The target is immunity protein Imm1 from Actinokineospora alba, or possibly one domain of it.

Target sequence: MHVLTTTAPFGATLRTTDGGGVASELVVGIHDNRGALYYSDDTGSWYTHGPTPDDHGPVYAEVDFPDHSEIPAADIRAALTEYVHKQARPIGVTWKQDPFAG

Starting nanobody, numbered sequentially along the chain: QVQLVESGGGVVQTGDSLMLSCTVSGHTFSDISLGWFRQTPRKQREFVAAILRNRDRTIYGNSVKGRFTVSRDNAKNMVYLRMNSLKPEDTAVYFCAVRVRPAFPPSSEENYDYWGQGTQVTVSS

A model of the two together, with the target as the first chain:
């Protein structure tokens, strides 16, 4: 996870697969000490919900996220570890369901 | 349900400028990010430029940096690609494409949900 501790922008798309193809997707954007996550699977889509109430139009590493998505990078790193190990939506961050995913 | 219509293509000379337009309907325009891609007869689509819904952040492919400018007009639901200093190598079918959710990288065509039919640009030497 060395790239996730730098000040350079970092973006990634991680996926899990099953016998039918892609089972879930996690989009990551980190810049400096902040970033956001967007998770989706066949039941819906969710984005991180952070403590910054007025983060209008957040963009991290060329990824545009919904308003209020910003969380600390340390929480993102922990969530990425959880996703890789459990192959499920991380529970260590606060999520809001995206009503416009569809 | 999103519809995209490109316009503005044509035949021009080396060194000319041309502006392409993409009209977007069927979704709230301020909620989308838009990319421009081009395809030559050599088959692979090449990323040209993108403009993100957030803060109108722009991203350019290396072959067009400094020559092309992407912009958007939310009141008209339009995105523009101004192409300056055109070269024969810019000859291609140009496509606009949109995505409606976060995706990385913005240069990958698989991250775009809806595509236009394309408009031909031909640059004569």
């Amino acid at each position: 996870m060395h790239v996730l501790t730098t000040t350079a922008p970092f973006g990634a798309t991680l996926r899990t697969t099953d016998g039918g193809g892609v089972a879930s997707e996690l989009v990551v954007g980190i810049h400096d000490n902040r970033g956001a996550l967007y998770y989706s699977d066949d039941t819906g889509s969710w984005y991180t919900h952070g403590p910054t109430p007025d983060d209008h139009g957040p963009v991290y590493a060329e990824v545009d996220f919904p308003d209020h998505s910003e969380i600390p990078a340390a929480d993102i790193r922990a969530a990425l570890t959880e996703y890789v190990h459990k192959q499920a939506r991380p529970i260590g961050v606060t999520w809001k369901q995206d009503p416009f995913a569809g | 349900q999103v519809q995209l219509v490109e316009s503005g293509g044509g035949v021009v000379q080396t060194g000319d400028s041309l502006m392409l337009s993409c009209t977007v309907s069927g979704h709230t325009f301020s909620d989308i990010s838009l990319g421009w891609f081009r395809q030559t007869p050599r088959k692979q689509r090449e990323f040209v430029a993108a403009i993100l819904r957030n803060r109108d952040r722009t991203i350019y492919g290396n072959s067009v940096k400094g020559r092309f400018t992407v912009s958007r007009d939310n009141a008209k639901n339009m995105v523009y690609l101004r192409m300056n200093s055109l070269k024969p190598e810019d000859t291609a079918v140009y496509f606009c494409a949109v995505r409606v959710r976060p995706a990385f990288p913005p240069s990958s065509e698989e991250n775009y949900d809806y595509w236009g039919q394309g408009t031909q640009v031909t640059v004569s030497s």

All structures and binding changes described here are computer predictions rather than measurements.

## Trial 1: CDR2

The binder receives L52K/N54I/R57M. L52 rests against target E62, and R57 grazes target V59. N54 hydrogen-bonds to the backbone of target G57, P58 and F65.

The combination is predicted to be harmful, and the model cannot place the variant reliably. An isoleucine side chain cannot form asparagine's hydrogen bonds, which is one plausible cause among the three changes.

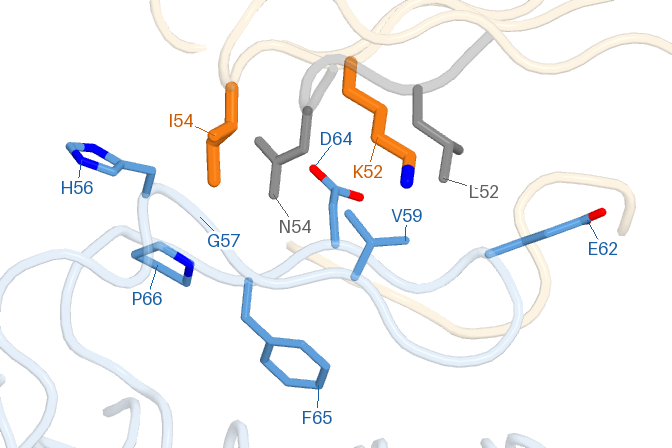
N54I and L52K near target G57, E62, D64 and F65, with old side chains gray, new ones orange and target residues blue. Dashes in these pictures mark polar contacts in a single prediction; the text goes by what most predictions agree on, which may be fewer bonds.

## Trial 2: CDR3

Next comes P102I/F104W/N111W. Binder P102 lies against target Y38, D64 and F65. F104 contacts target G11, A12 and V63, and its backbone hydrogen-bonds to T13. N111 only brushes target R15.

The prediction is again harmful, with no dependable binding mode. All three side chains grow, so crowding may contribute.

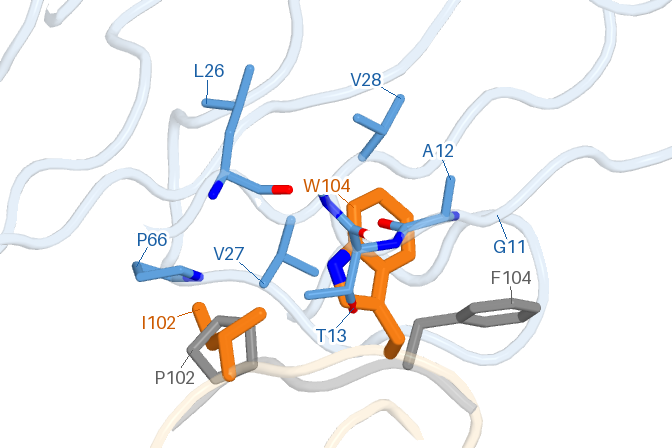
F104W and P102I, overlaid on the earlier pose, near target G11, A12, T13 and P66.

## Trial 3: Position 102

P102Y alone replaces the proline that meets target Y38, D64 and F65.

This substitution is predicted to be harmful, and the variant's placement is uncertain. Proline restricts the backbone while tyrosine is larger and more flexible, so the loop as it stands may not accommodate the exchange.

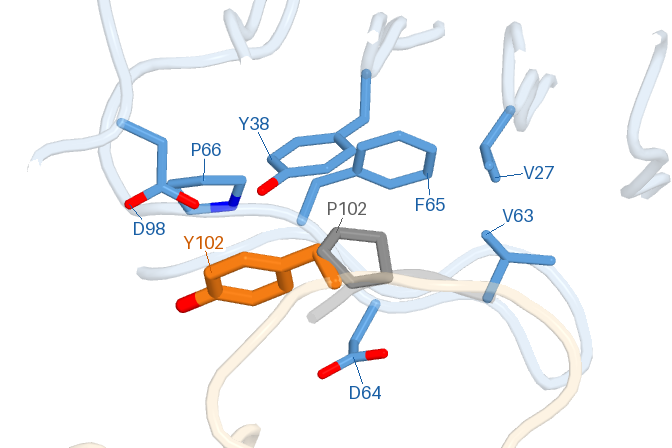
P102Y among target Y38, D64, F65 and P66.

## Trial 4: Positions 101 and 104

R101Y/F104M changes the binder arginine lying against target Y38 and the phenylalanine beside target G11, A12 and V63.

The pair is predicted to be harmful. It removes a positive charge and exchanges a flat ring for a flexible chain, but without a trustworthy pose neither change can be singled out.

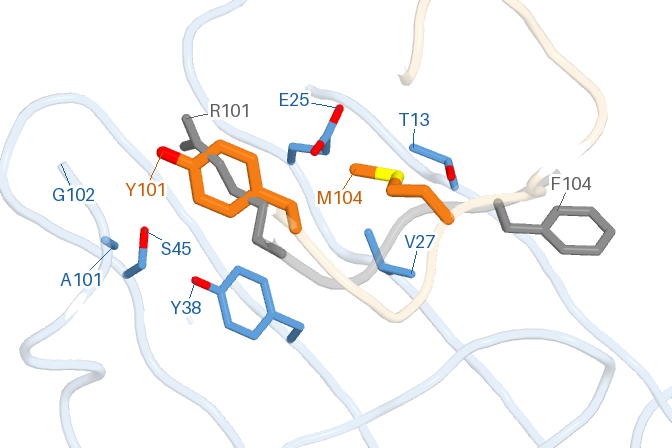
F104M and R101Y, overlaid on the earlier pose, near target T13, V27 and Y38.

## Trial 5: CDR2 and CDR3

L52V/F104T/N111I alters the binder's contacts with target E62, the G11–T13 stretch and, marginally, R15.

A harmful effect is predicted, and no clear docking emerges. Valine and threonine are shorter than the residues they replace and may leave gaps at the interface.

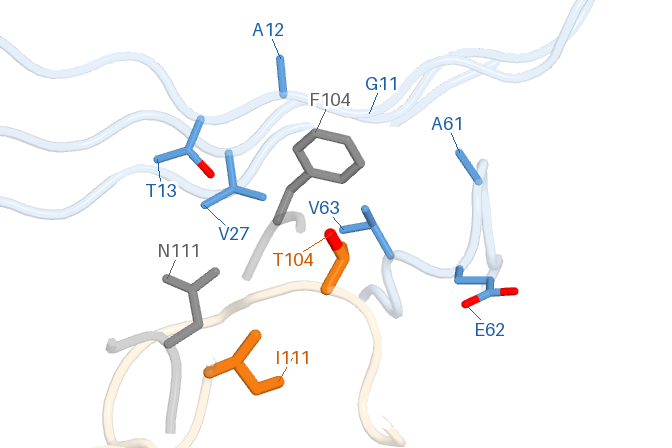
F104T and N111I near target G11, A12, T13 and V63.

## Trial 6: CDR1 and CDR2

S33N/N54R replaces two hydrogen-bonding residues of the binder. S33 bonds to target D64, and N54 to the backbone of the surrounding target loop.

Together they are predicted to be harmful, leaving the binding mode unresolved. Both replacements can still donate hydrogen bonds, but their longer reach may put the donors in unsuitable places.

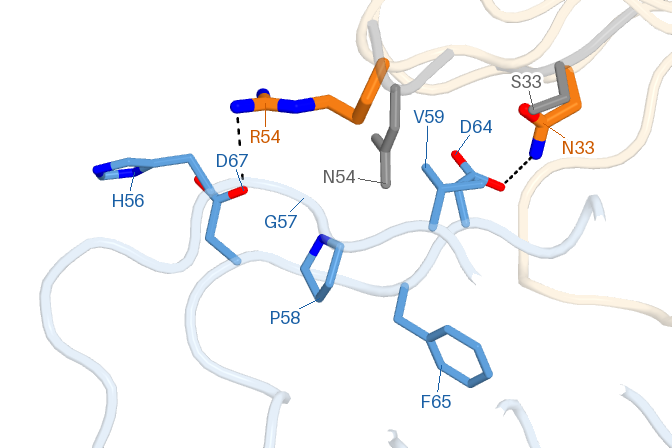
N54R and S33N beside target G57, P58, D64 and F65.

## Trial 7: CDR1 and CDR3

S33N/F104M/N111D changes the serine bonded to target D64, the ring against target V63 and the asparagine near target R15.

This set is predicted to be harmful and gives no reliable pose. Aspartate could in principle pair with R15, but any such benefit does not rescue the combination.

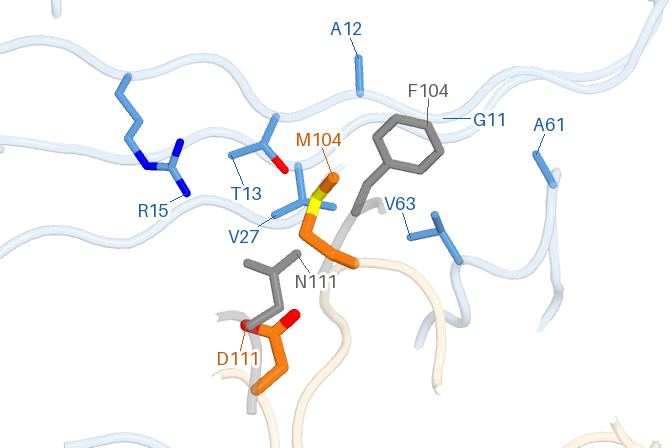
F104M and N111D near target T13, R15 and V63.

## Trial 8: All three CDRs

In S33T/I59L/F104W, each binder residue keeps its chemical class. S33 bonds to target D64, I59 leans on E62, and F104 meets G11, A12 and V63.

The model predicts a harmful result and cannot settle the variant's position. Even conservative substitutions alter branching and bulk, which may matter here. The starting sequence remains the working design.

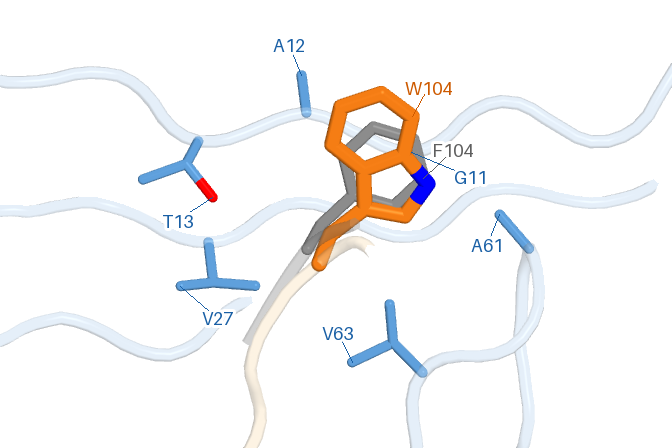
F104W beside target G11, A12, T13 and V63.

## Trial 9: Position 55

R55G removes a CDR2 side chain that hydrogen-bonds to the backbone of target G57.

The substitution is predicted to be helpful and enters the working design. G55 makes no lasting contact with the target, so its contacts do not explain the gain. Glycine allows backbone angles that other residues disfavor, and it may let CDR2 turn more easily next to N54.

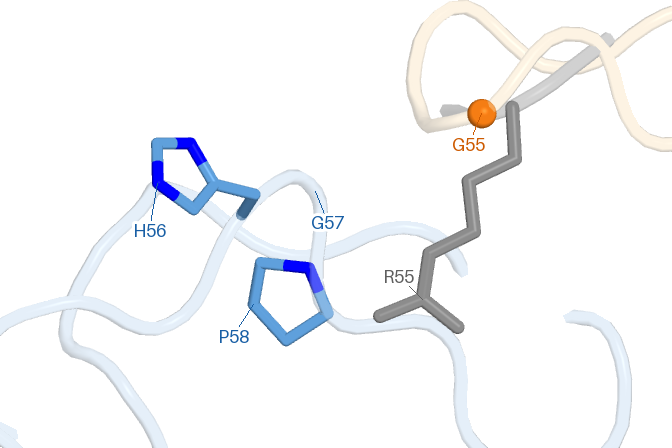
R55G near target H56, G57 and P58.

## Trial 10: Positions 33, 54 and 102

S33R/N54S/P102F is made on the new working design. Binder S33 bonds to target D64, N54 bonds to the backbone of P58 and F65, and P102 sits against Y38 and F65.

The trio is predicted to be very harmful, with no credible pose. Serine may be too short to reproduce N54's bonds, though the added bulk at 33 or 102 could also be responsible.

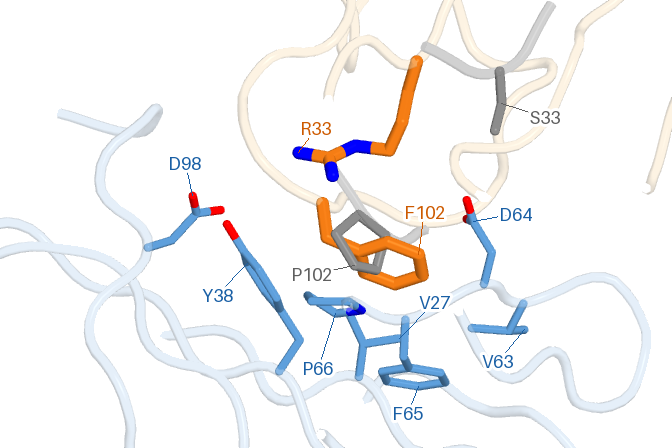
P102F and S33R near target Y38, D64 and F65.

## Trial 11: Positions 52, 100 and 103

The substitutions are L52S/V100I/A103L. Binder L52 now lies against target V59, E62 and D64. V100 has no consistent target contact, and A103 lightly touches target V27 and V63.

A strongly harmful effect is predicted, and the docking is uncertain. Serine gives up leucine's nonpolar surface, a plausible cost that cannot be separated from the CDR3 changes.

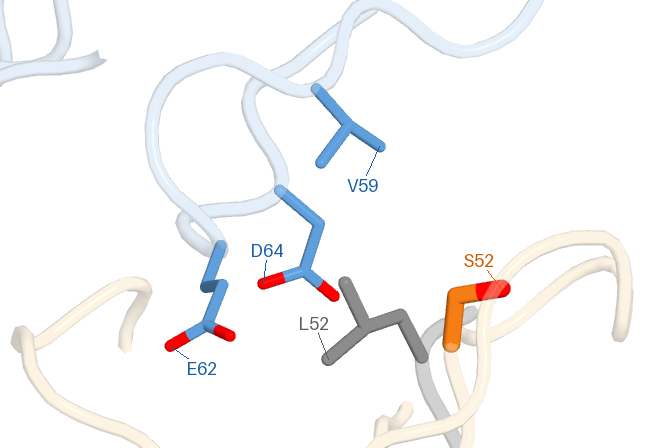
L52S, overlaid on the earlier pose, beside target V59, E62 and D64.

## Trial 12: Position 103

A103V enlarges the binder alanine that just reaches target V27 and V63.

On its own it is predicted to be harmful, and the model finds no convincing placement. Valine suits these nonpolar neighbors chemically, but its branched side chain may not fit the loop's present arrangement.

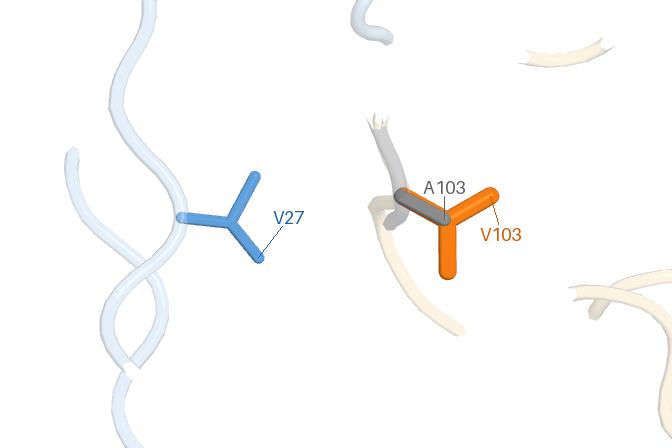
A103V beside target V27.

## Trial 13: Positions 102 to 104

P102Y/A103V/F104H changes three consecutive CDR3 residues. P102 contacts target Y38 and F65, A103 grazes V27 and V63, and F104 lies by G11, A12 and V63 with a backbone bond to T13.

The combination is predicted to be very helpful and becomes the working design. The pose shifts. Binder Y102 lies against target Y47, D64, F65, P66 and F100. V103 nestles among target V27, Y38, Y47 and F65, while its backbone hydrogen-bonds to D64, including a main-chain to main-chain bond. H104 hydrogen-bonds to target E25 and touches Y38. Elsewhere, binder S33 loses its bond to D64, and L52 and R53 lose their packing against E62 and D64, respectively.

P102Y and A103V were each predicted to be harmful alone, so their effects seem to depend on their neighbors. The three changes probably let the loop seat differently, burying more nonpolar surface. F104H is never tested alone and cannot be given the credit.

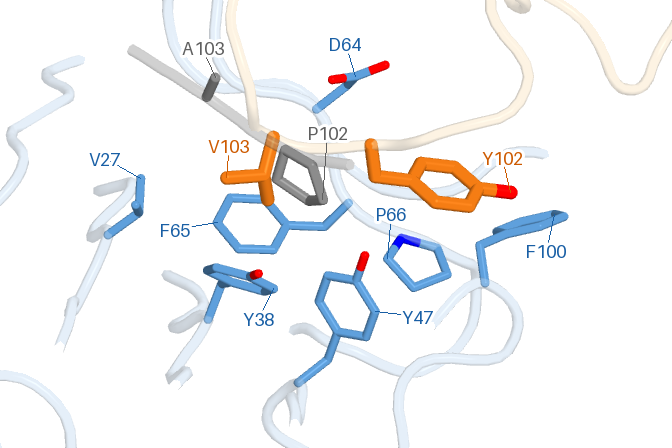
P102Y and A103V among target V27, Y38, Y47, D64 and F65.

## Trial 14: Positions 57 and 102

R57K/Y102W changes the binder arginine against target V59 and the tyrosine against target Y47, D64, F65, P66 and F100.

This pair is predicted to be helpful and is carried forward. K57 keeps the V59 contact. W102 retains D64, F65 and P66 and meets Y38 in place of Y47 and F100, while binder R53 loses its salt bridge to D64. The broader indole ring may cover this patch better, although the lysine could share in the gain.

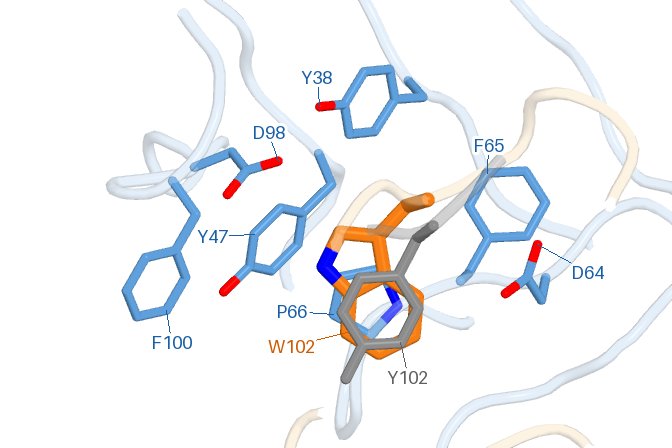
Y102W among target Y38, Y47, D64, F65 and P66.

## Trial 15: Positions 33 and 102

S33M/W102F replaces a binder serine now only marginally touching target D64, and the tryptophan against target Y38, D64, F65 and P66.

The prediction is strongly harmful. M33 still only skims D64, and F102 trades Y38 for Y47. Binder V103 gains Y47 but loses V63, and H104 regains Y38. In CDR2, N54 loses its contact with target V59 and its bond to the F65 backbone. The smaller ring, the longer residue at 33 or both may disturb how the two loops sit together.

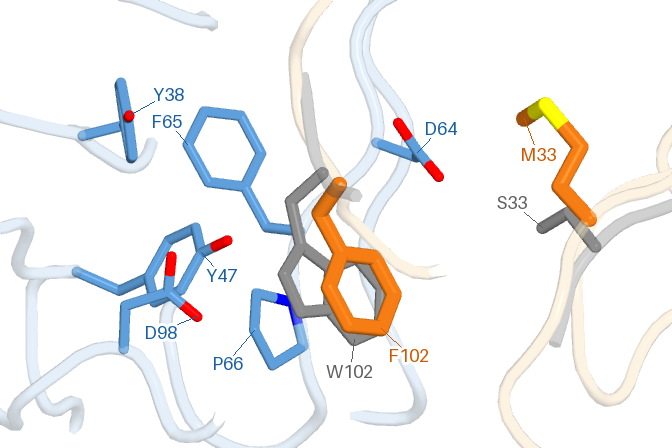
W102F and S33M near target Y38, Y47, D64 and F65.

## Trial 16: Position 54

N54Y replaces the binder asparagine that bonds to the backbone of target G57 and F65 and touches V59.

It is predicted to be harmful. Y54 lies against target H56, G57 and D67 but makes neither backbone bond, and the return of the salt bridge from binder R53 to D64 does not compensate. This suggests that the compact amide is valuable, consistent with the losses in variants carrying isoleucine, arginine or serine here.

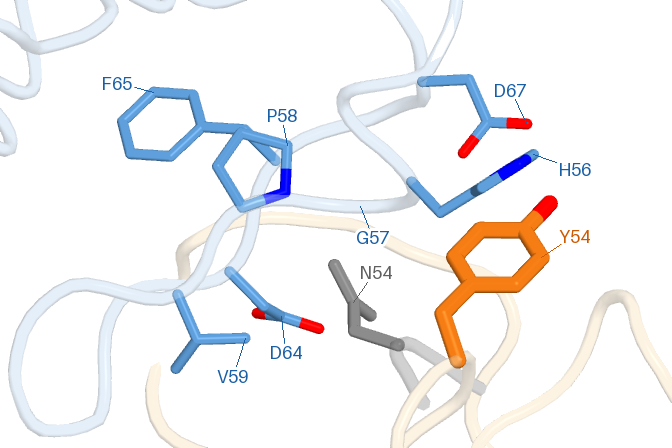
N54Y beside target H56, G57, F65 and D67.

## Trial 17: Positions 53 and 107

R53Q/S107F changes two binder residues with only slight contacts, R53 to target D64 and S107 to target E62.

The pair is predicted to be very harmful, and no reliable complex results. Such faint contacts do not explain the size of the loss. Removing positive charge or adding a bulky ring near these acidic residues may be costly.

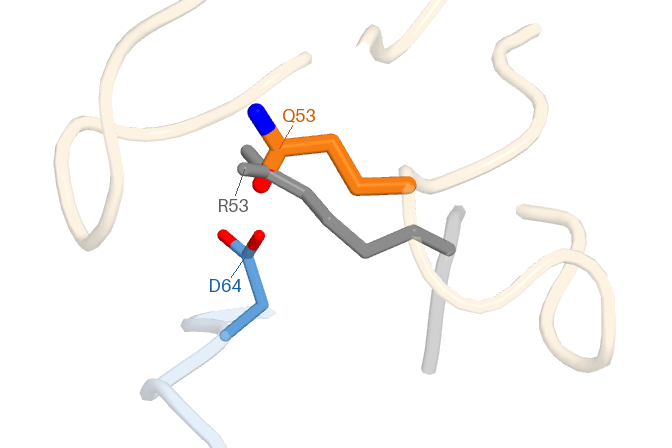
R53Q near target D64.

## Trial 18: Positions 59, 103 and 107

The binder receives I59K/V103H/S107W. I59 rests on target E62, which S107 also brushes. V103 sits among target V27, Y38, V63 and F65, with backbone bonds to D64.

A severely harmful effect is predicted, with the binding mode left in doubt. Histidine is larger and more polar than valine and may fit this nonpolar site poorly, though the other two substitutions could contribute.

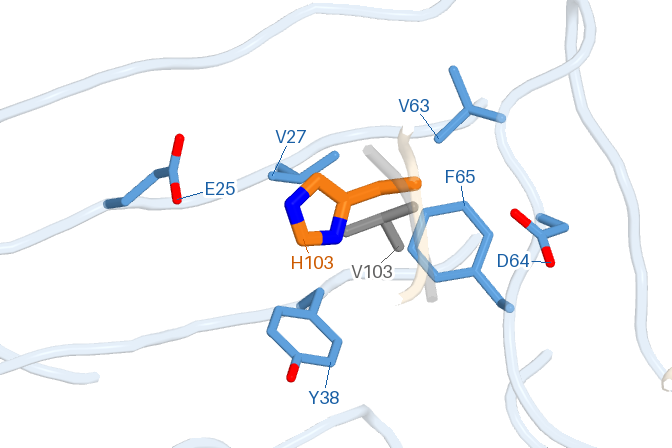
V103H among target V27, Y38, V63, D64 and F65.

## The resulting design

The best design is the one from trial 14, carrying R55G/R57K/P102W/A103V/F104H. It is predicted to bind far better than the starting nanobody, and its interface is modelled with confidence.

Final sequence: QVQLVESGGGVVQTGDSLMLSCTVSGHTFSDISLGWFRQTPRKQREFVAAILRNGDKTIYGNSVKGRFTVSRDNAKNMVYLRMNSLKPEDTAVYFCAVRVRWVHPPSSEENYDYWGQGTQVTVSS

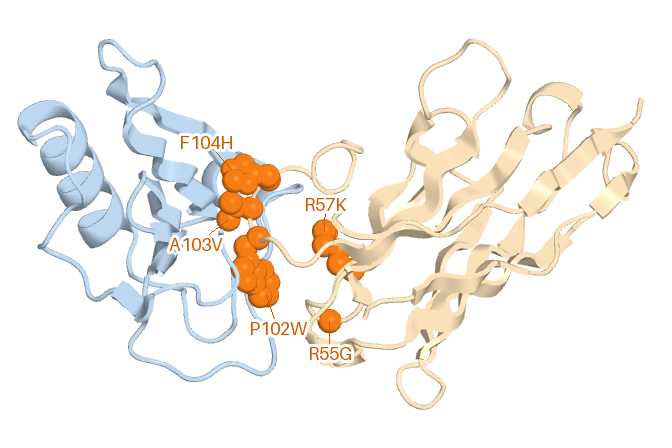
The final complex, with the target pale blue, the binder pale orange and side chains that differ from the start shown as orange spheres.

## What the target favors

The predictions favor a binder that engages the target loop from G57 to P66 along with the strand residues E25, V27 and Y38. CDR3 supplies a large aromatic at 102, preferably tryptophan, against Y38, F65 and P66. It also needs a compact nonpolar residue at 103, where valine meets V27, Y38, V63 and F65, and benefits in this arrangement from histidine at 104 bonding to E25. These three positions are best treated as a unit. Target D64 is central, forming hydrogen bonds with the backbone of binder V103 and a salt bridge with R99.

In CDR2, the predictions favor asparagine at 54 for its bonds to the target backbone, with glycine beside it at 55. Binder L52, K57 and I59 provide aliphatic surface against target V59, E62 and D64.

The changes to avoid are replacing N54 and introducing the tyrosine at 102 or the valine at 103 in isolation. On weaker evidence from combined substitutions, the predictions also disfavor enlarging S33 or S107, shrinking L52 or W102, removing the charge at 53, and placing a bulky polar residue at 103.